# A nanobody against an NTF2 family protein

The target is a nuclear transport factor 2 family protein from an Acidobacteriota bacterium, possibly one domain of it. The site spans two helices with hydrophobic side chains and an acidic edge running into a strand.

Target sequence: MNEQENTKLVKRVYELFKSGDVEGFLNMFSDDVSWETPKVENTPFNGKISGKENLVNWITAYSEAEEMTVFEQDEFIAQGDKVVMLGHCETRTKVTNKNFATNLVHIIPLKTAKLRDFSNFSTPLPLKKPTLRHKLRKFQ

Starting nanobody: QVQLVESGGGLVQAGGSLRLSCAASGSFIGFKTMGWYRQAPGKQRELVAAIDALGRTNYADSVKGRFTLSRDNAKNTVYLQMNSLKPEDTAVYYCNVGRSGDYWGQGTQVTVSS

This is the structural model for those sequences.
């Protein structure tokens, strides 16, 4: 797979995710998919999720706690078998009704036209304007 | 914001059928649990049926074998097929998105006459 084709596959994953096509989304991943997220205190998730069923369970649990109001893919960088997505999101925590915004970095290795690993690098920031910490996260 | 539009309620004779629909709009609906609750006058709201993102269903014992819940993720819509209706099924039926019940429809009346 060349880098242009890899980028195209990754963009389709985000389209399927955002449209709620759960079957189409899952079919883009290998059965042994590994999903890494920042560790979140006081949750059952330790930052690493394995397998398609667990991935859906995690996304479902997240969507029950958070309402994502912005989710944009700003830039894609492909090299070799990896695609890096630089993006941002905004969510509302349902219990507190507070908004939260963050920059995102997704690192997506591809193998045989399937996504095998998915690494999410983000942290919650209750910031109204940029700070030094916020700027450093944009470069991760 | 999740917005819900319910339809399909009405008056039906015992033994009859109705099909409720709930169309949802909002982010990531396909990954959310969807379902139906009901509330009869003077009673607490109770779960009727729920379906998760993987299509796994859960039914109240009182409706098993008579009601079927399905979802169409292309339309962000759930359907409750209600067969063999009984007078005790009379209630306001509420569409729900989310396990904790943060998003509710306005309710649609189902009345089953004997």

All structures and binding effects here come from computer prediction, not laboratory measurement. Numbering is sequential along each chain, not by an antibody scheme. Mutated residues belong to the nanobody, and each candidate is built on and compared with the baseline, the best design so far.

## CDR1 and CDR3 along the acidic edge

What do Ser27 to Asn, Lys32 to Asn and Gly98 to Lys do together? Ser27 grazes target Met68 and Gly98 target Glu64, while Lys32 bonds to target Ser63 and Glu67 but lies near the like-charged target Lys94.

Predicted binding is improved, and this becomes the baseline. Asn32 hydrogen-bonds to target Ser63, and Lys98 lies against target Glu64. Moving a positive charge away from a lysine and toward a glutamate may help, though no mutation is isolated.

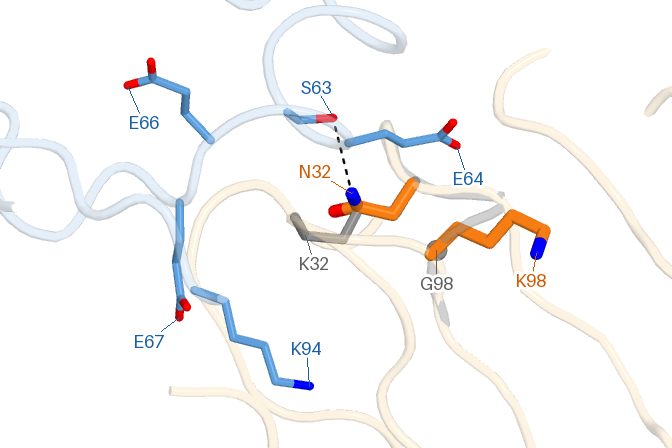
Lys32 to Asn and Gly98 to Lys near target Ser63, Glu64 and Lys94, with old side chains gray, new ones orange and target residues blue. In every panel, a dashed line is a polar contact in that particular model; the discussion ignores those that don't recur across predictions.

How about Asn27 to Met with Ser100 to Glu? Asn27 brushes target Lys18, while Ser100 hydrogen-bonds to the backbones of target Glu64 and Lys94 and rests on target Glu66.

Predicted affinity falls sharply, and no reliable pose emerges. A glutamate among the target's glutamates is probably repelled, though Met27 may contribute.

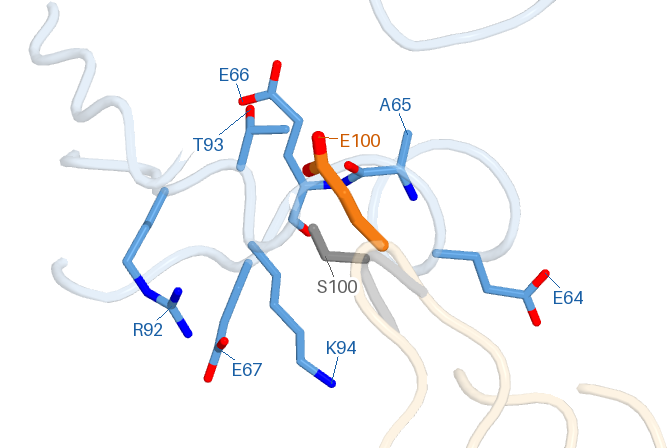
Ser100 to Glu, overlaid on the earlier pose, near target Glu64, Glu66 and Glu67.

What follows from Lys98 to Glu, Arg99 to Asp and Ser100 to Ala? These CDR3 residues lie against target Glu64, Glu67 and Glu66, respectively.

Predicted binding is greatly reduced. The pose shifts, Asp99 pairs with target Lys94, and nanobody Thr33 and Tyr103 lose their hydrogen bonds. Turning a positive loop negative likely suits this acidic edge poorly.

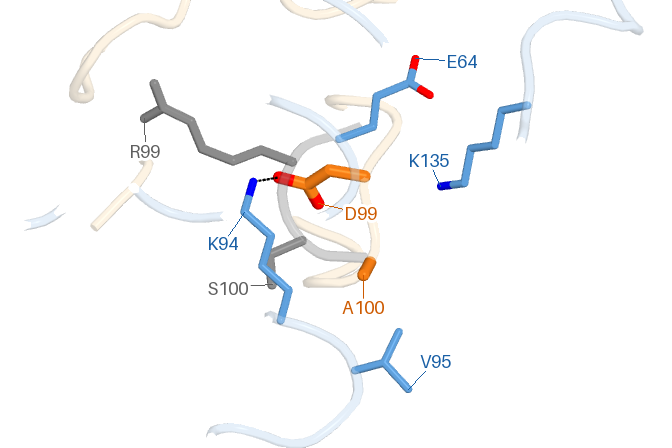
Ser100 to Ala and Arg99 to Asp near target Glu64 and Lys94, with the old binder overlaid on the new pose.

What does Thr33 to His do alone? The threonine hydrogen-bonds to target Glu64.

Predicted affinity drops steeply, leaving no trustworthy pose. The ring may be too bulky for a spot that accommodates a small hydroxyl side chain.

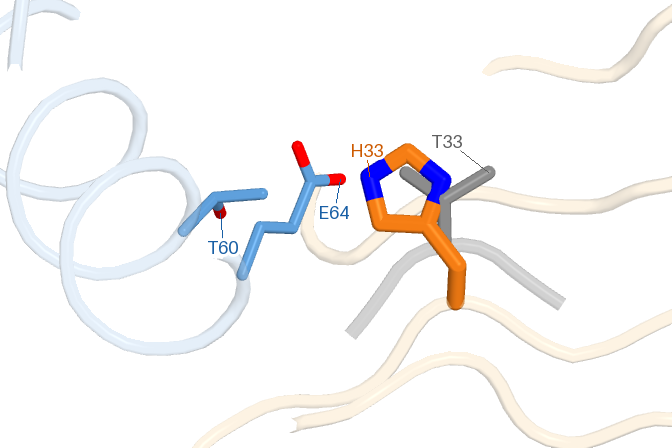
Thr33 to His beside target Thr60 and Glu64.

And Gly30 to Leu with Ser100 to Pro? Gly30 skims target Gly20 and Val22, and Ser100 bonds to the backbone at the acidic edge.

Predicted binding is reduced. Leu30 presses on both neighbours and Pro100 spreads along target Glu64 to Glu67, but the backbone bonds from position 100 to target Glu64 and from nanobody Phe28 to target Lys18 vanish. Proline's missing amide hydrogen or crowding by leucine could be responsible.

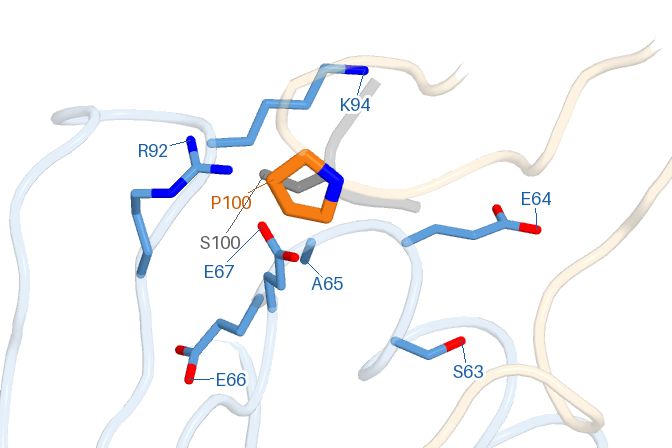
Ser100 to Pro beside target Glu64 through Glu67, Arg92 and Lys94.

## The hydrophobic patch and its rim

What comes of Gly30 to Ser with Phe31 to Val? Beside the lightly touching Gly30, Phe31 sits among target Phe17, Gly20, Val22, Phe25 and Ile59.

Predicted affinity falls a long way, and the model finds no dependable pose. Valine is probably too short to fill this patch, although Ser30 may share the blame.

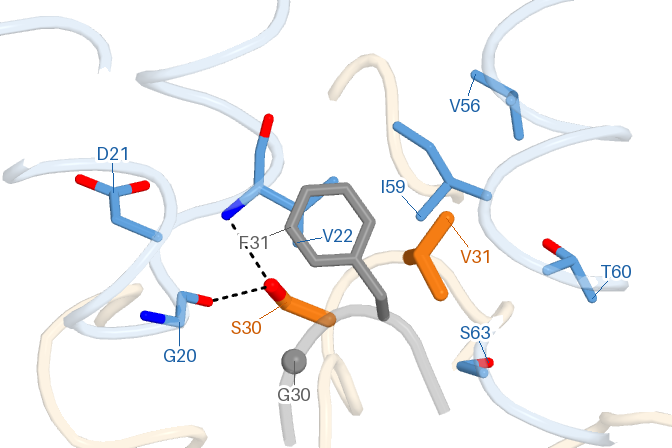
Phe31 to Val and Gly30 to Ser near target Gly20, Val22 and Ile59.

How do Leu54 to Met, Gly101 to Ala and Tyr103 to Ala fare? Leu54 rests on target Glu53 and Val56, Gly101 grazes target Glu64, and Tyr103 hydrogen-bonds to target Glu67 and touches target Lys94.

Predicted binding is reduced. Met54 keeps leucine's partners, but neither alanine holds a contact, and nanobody Arg99 comes off target Glu67. The loss may therefore lie in CDR3.

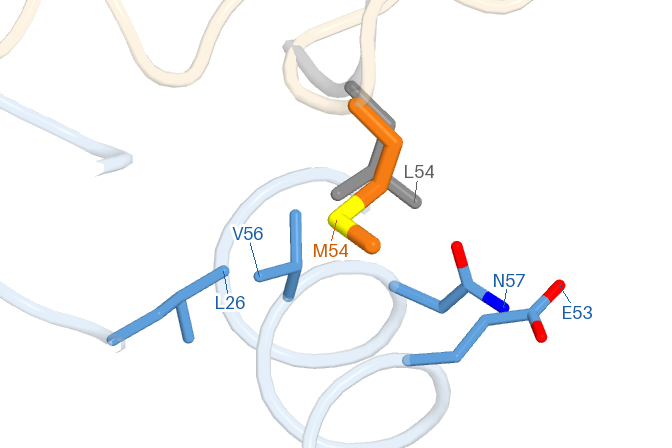
Leu54 to Met near target Glu53 and Val56.

What happens with Phe31 to Trp alone? The phenylalanine occupies the hydrophobic patch, with its backbone bonded to target Thr60.

Predicted affinity rises, making this the baseline. Trp31 retains that bond and most of the packing, reaches target Val56, and hydrogen-bonds to the backbone of target Phe17. The larger indole seems to fill the patch better while supplying a donor that phenylalanine lacks.

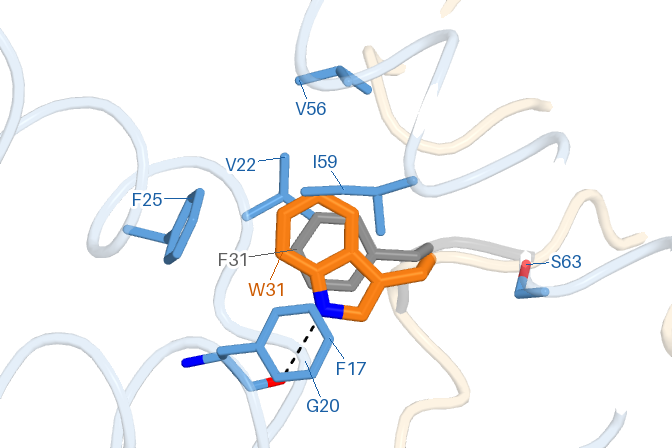
Phe31 to Trp among target Phe17, Val22, Phe25, Val56 and Ile59.

What about Leu54 to Tyr, Arg56 to Ala and Lys98 to Arg? Leu54 lies on target Glu53 and Val56, Arg56 bonds to target Glu53 and Asn57, and Lys98 meets target Glu64.

Predicted binding is reduced. Tyr54 extends to target Leu26, Ala56 loses contact, and Arg98 keeps lysine's partner. Either tyrosine's bulk or the lost polar bonds could matter, and this candidate cannot separate them.

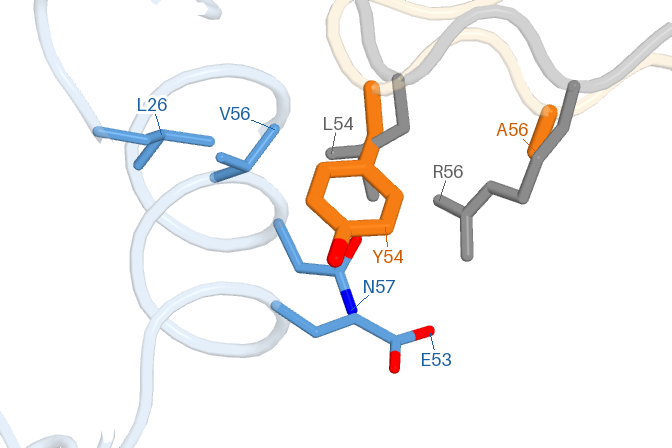
Leu54 to Tyr and Arg56 to Ala near target Leu26, Glu53 and Asn57.

Where does Trp31 to Ile lead? The tryptophan spans the patch and bonds to the backbone of target Phe17.

The fall in predicted affinity is large. Ile31 still touches target Val22, Phe25 and Ile59 but not Phe17 or Val56, and nanobody Ile29 displaces Phe28 from target Phe17 and Met68. Hydrophobicity alone appears insufficient without a broad ring.

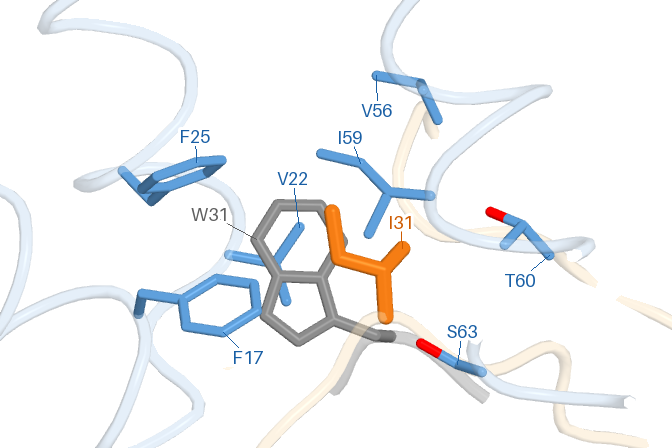
Trp31 to Ile among target Phe17, Val22, Phe25 and Ile59.

## The loops flanking the patch

What do Phe28 to Leu, Asn32 to Thr and Ala53 to Val bring? Phe28 covers target Phe17, Lys18, Met68 and Phe71, Asn32 bonds to target Ser63, and Ala53 skims target Val22, Val56 and Thr60.

Predicted binding is reduced. Leu28 misses target Phe71, Thr32 loses the hydrogen bond, and Val53 presses on target Val22. Nanobody Trp31 and Arg99 also lose their bonds to target Thr60 and Glu67, so weakened polar anchoring may be the cause.

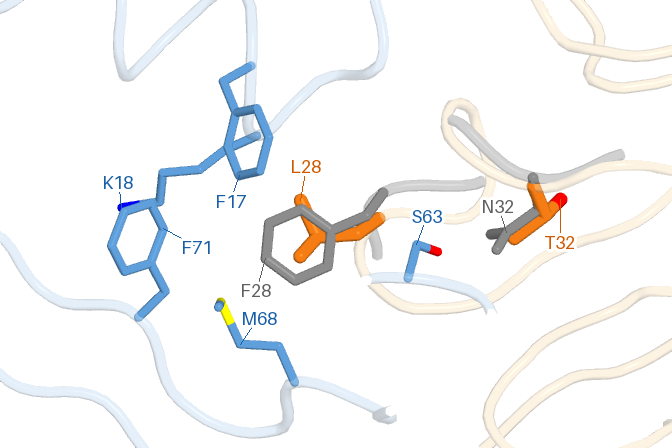
Phe28 to Leu and Asn32 to Thr near target Phe17, Ser63 and Phe71.

How does Phe28 to Lys combine with Ser100 to Val? Phe28 has the broad contact just described, while Ser100 lies on target Glu66 and Glu67 and bonds to the backbones of target Glu64 and Lys94.

Predicted binding is improved, and the pair joins the baseline. Lys28 rests on target Ser19, and nanobody Asn27 gains a hydrogen bond to target Glu67 as Tyr103 loses one. Val100 bonds backbone to backbone with target Ser63 and nestles against target Ala65, Glu66 and Lys94. Both loops may settle better, though neither mutation can be credited alone.

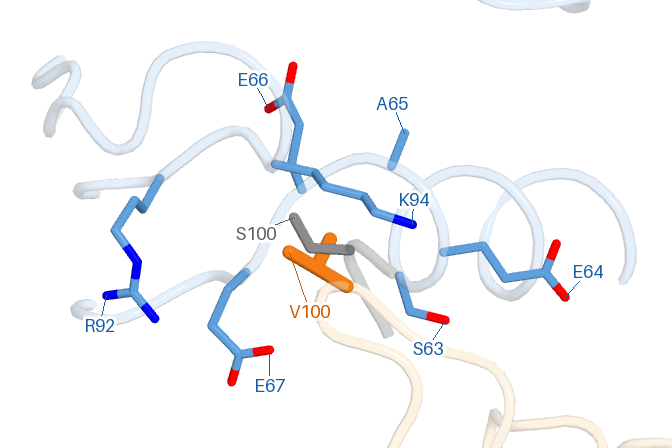
Ser100 to Val near target Ser63, Ala65, Glu66 and Lys94.

What results from Gly30 to Met, Arg56 to Lys and Arg99 to Thr? Gly30 brushes target Gly20 and Val22, and the arginines form salt bridges with target Glu53 and Glu67, respectively.

Predicted affinity falls heavily. Met30 lies on target Ser19 and Gly20, nanobody Lys28 leaves target Ser19, and both salt bridges disappear. Crowding at position 30 or the lost CDR3 charge could explain it.

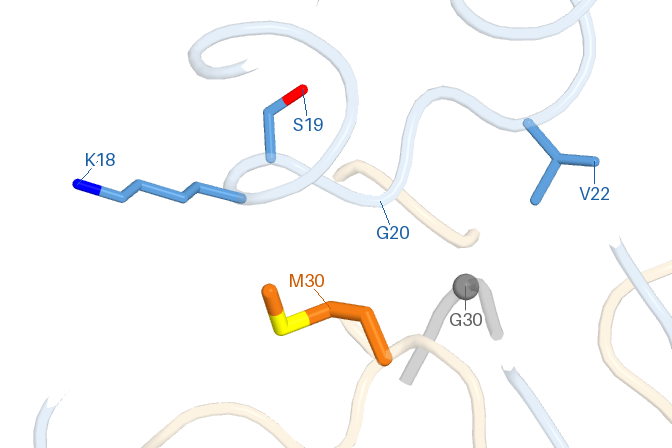
Gly30 to Met near target Lys18, Ser19 and Gly20.

What does Arg56 to Ser do by itself? The arginine pairs with target Glu53.

Predicted binding is essentially unchanged, and the baseline stays. Ser56 makes no lasting contact, so the salt bridge seems dispensable, perhaps because water competes for it. Earlier losses involving this position thus probably arise from the accompanying mutations.

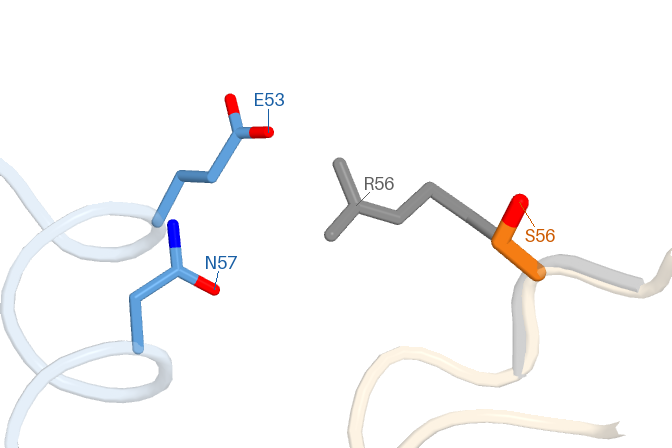
Arg56 to Ser near target Glu53 and Asn57.

And Gly30 to Phe, Leu54 to Met and Arg56 to Lys? Gly30 skims target Gly20 and Val22, Leu54 rests on target Glu53 and Val56, and Arg56 pairs with target Glu53.

Predicted binding is much reduced. Met54 preserves the packing and Lys56 loses contact, while Phe30 presses on target Lys18, Ser19 and Gly20 and nanobody Lys28 again leaves target Ser19. Bulk at position 30 is the likeliest cause.

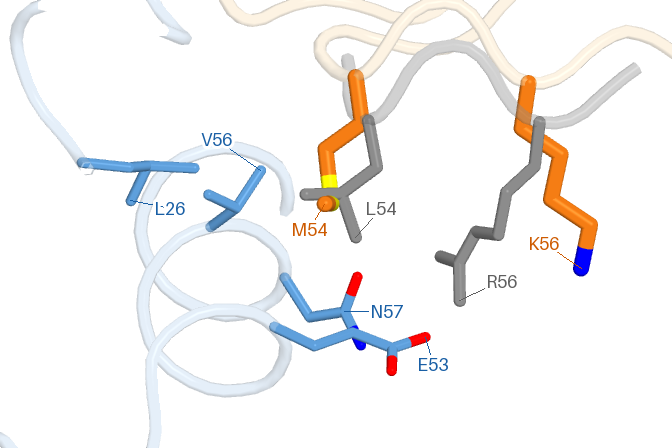
Leu54 to Met and Arg56 to Lys near target Glu53 and Val56.

What is the effect of Leu54 to Pro? The leucine lies across target Glu53 and Val56.

Predicted affinity falls. Pro54 reaches only target Val56, suggesting that its short ring covers too little of the helix or distorts CDR2.

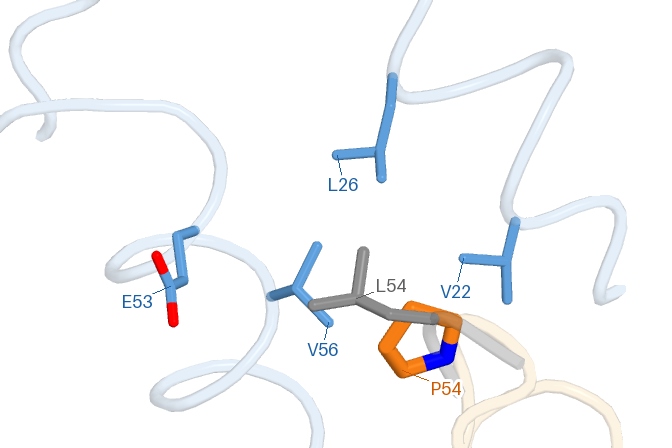
Leu54 to Pro near target Glu53 and Val56.

How do Lys98 to Arg and Val100 to Ala compare? Lys98 meets target Glu64, and Val100 touches target Ala65, Glu66 and Lys94.

Predicted affinity holds about level, so neither is kept. Arg98 stays on target Glu64, and Ala100 retains the backbone bond to target Ser63 while touching target Glu66 and Glu67. Preserving the charge and that bond may be enough.

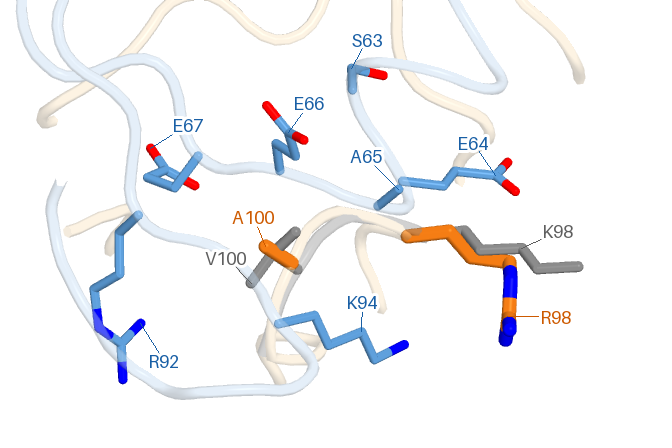
Val100 to Ala and Lys98 to Arg near target Ser63, Glu64 and Glu66.

What about Asn27 to Arg, Trp31 to Asn and Thr33 to Leu? Asn27 bonds to target Glu67, Trp31 fills the patch, and Thr33 grazes target Thr60 and Glu64.

Predicted binding is severely reduced, with no credible pose. Losing the aromatic anchor is a likely reason, and Leu33 may add crowding.

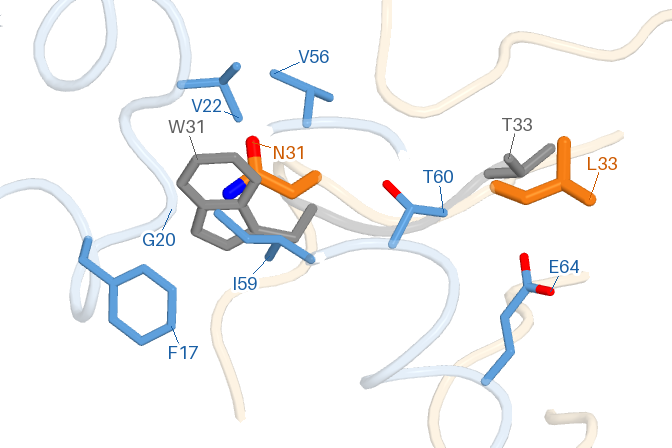
Trp31 to Asn and Thr33 to Leu, overlaid on the earlier pose, near target Phe17, Ile59 and Glu64.

## The whole interface

The best design carries Asn27, Lys28, Trp31, Asn32, Lys98 and Val100. Its modelled interface is confident, and its predicted binding is greatly improved over the start.

Final nanobody: QVQLVESGGGLVQAGGSLRLSCAASGNKIGWNTMGWYRQAPGKQRELVAAIDALGRTNYADSVKGRFTLSRDNAKNTVYLQMNSLKPEDTAVYYCNVKRVGDYWGQGTQVTVSS

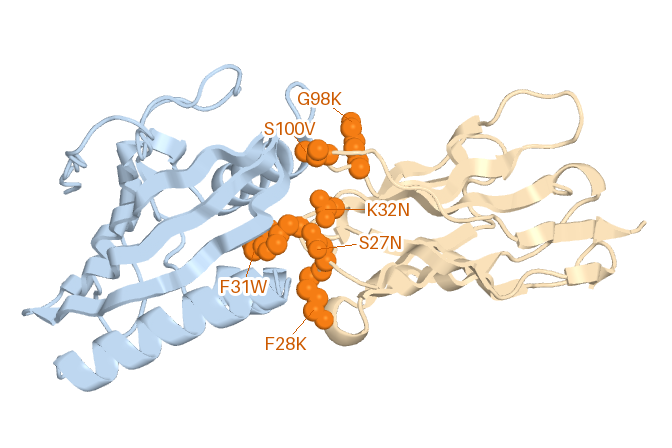
The final complex, with the target pale blue, the binder pale orange and side chains that differ from the start as orange spheres.

What does this target want? The predictions favor a large aromatic at nanobody position 31, ideally tryptophan, filling the patch of target Phe17, Val22, Phe25, Val56 and Ile59. At the acidic edge they favor positive residues at 98 and 99, asparagines at 27 and 32, and a small uncharged residue such as valine or alanine at 100, though these preferences come from combined mutations. Leucine suits 54, while 56 can give up its salt bridge.

They disfavor smaller side chains at 31, bulk at 33, proline at 54 and acidic residues in positions 98 to 100. Glycine looks safest at 30, since every candidate replacing it fares worse, although none changes it alone.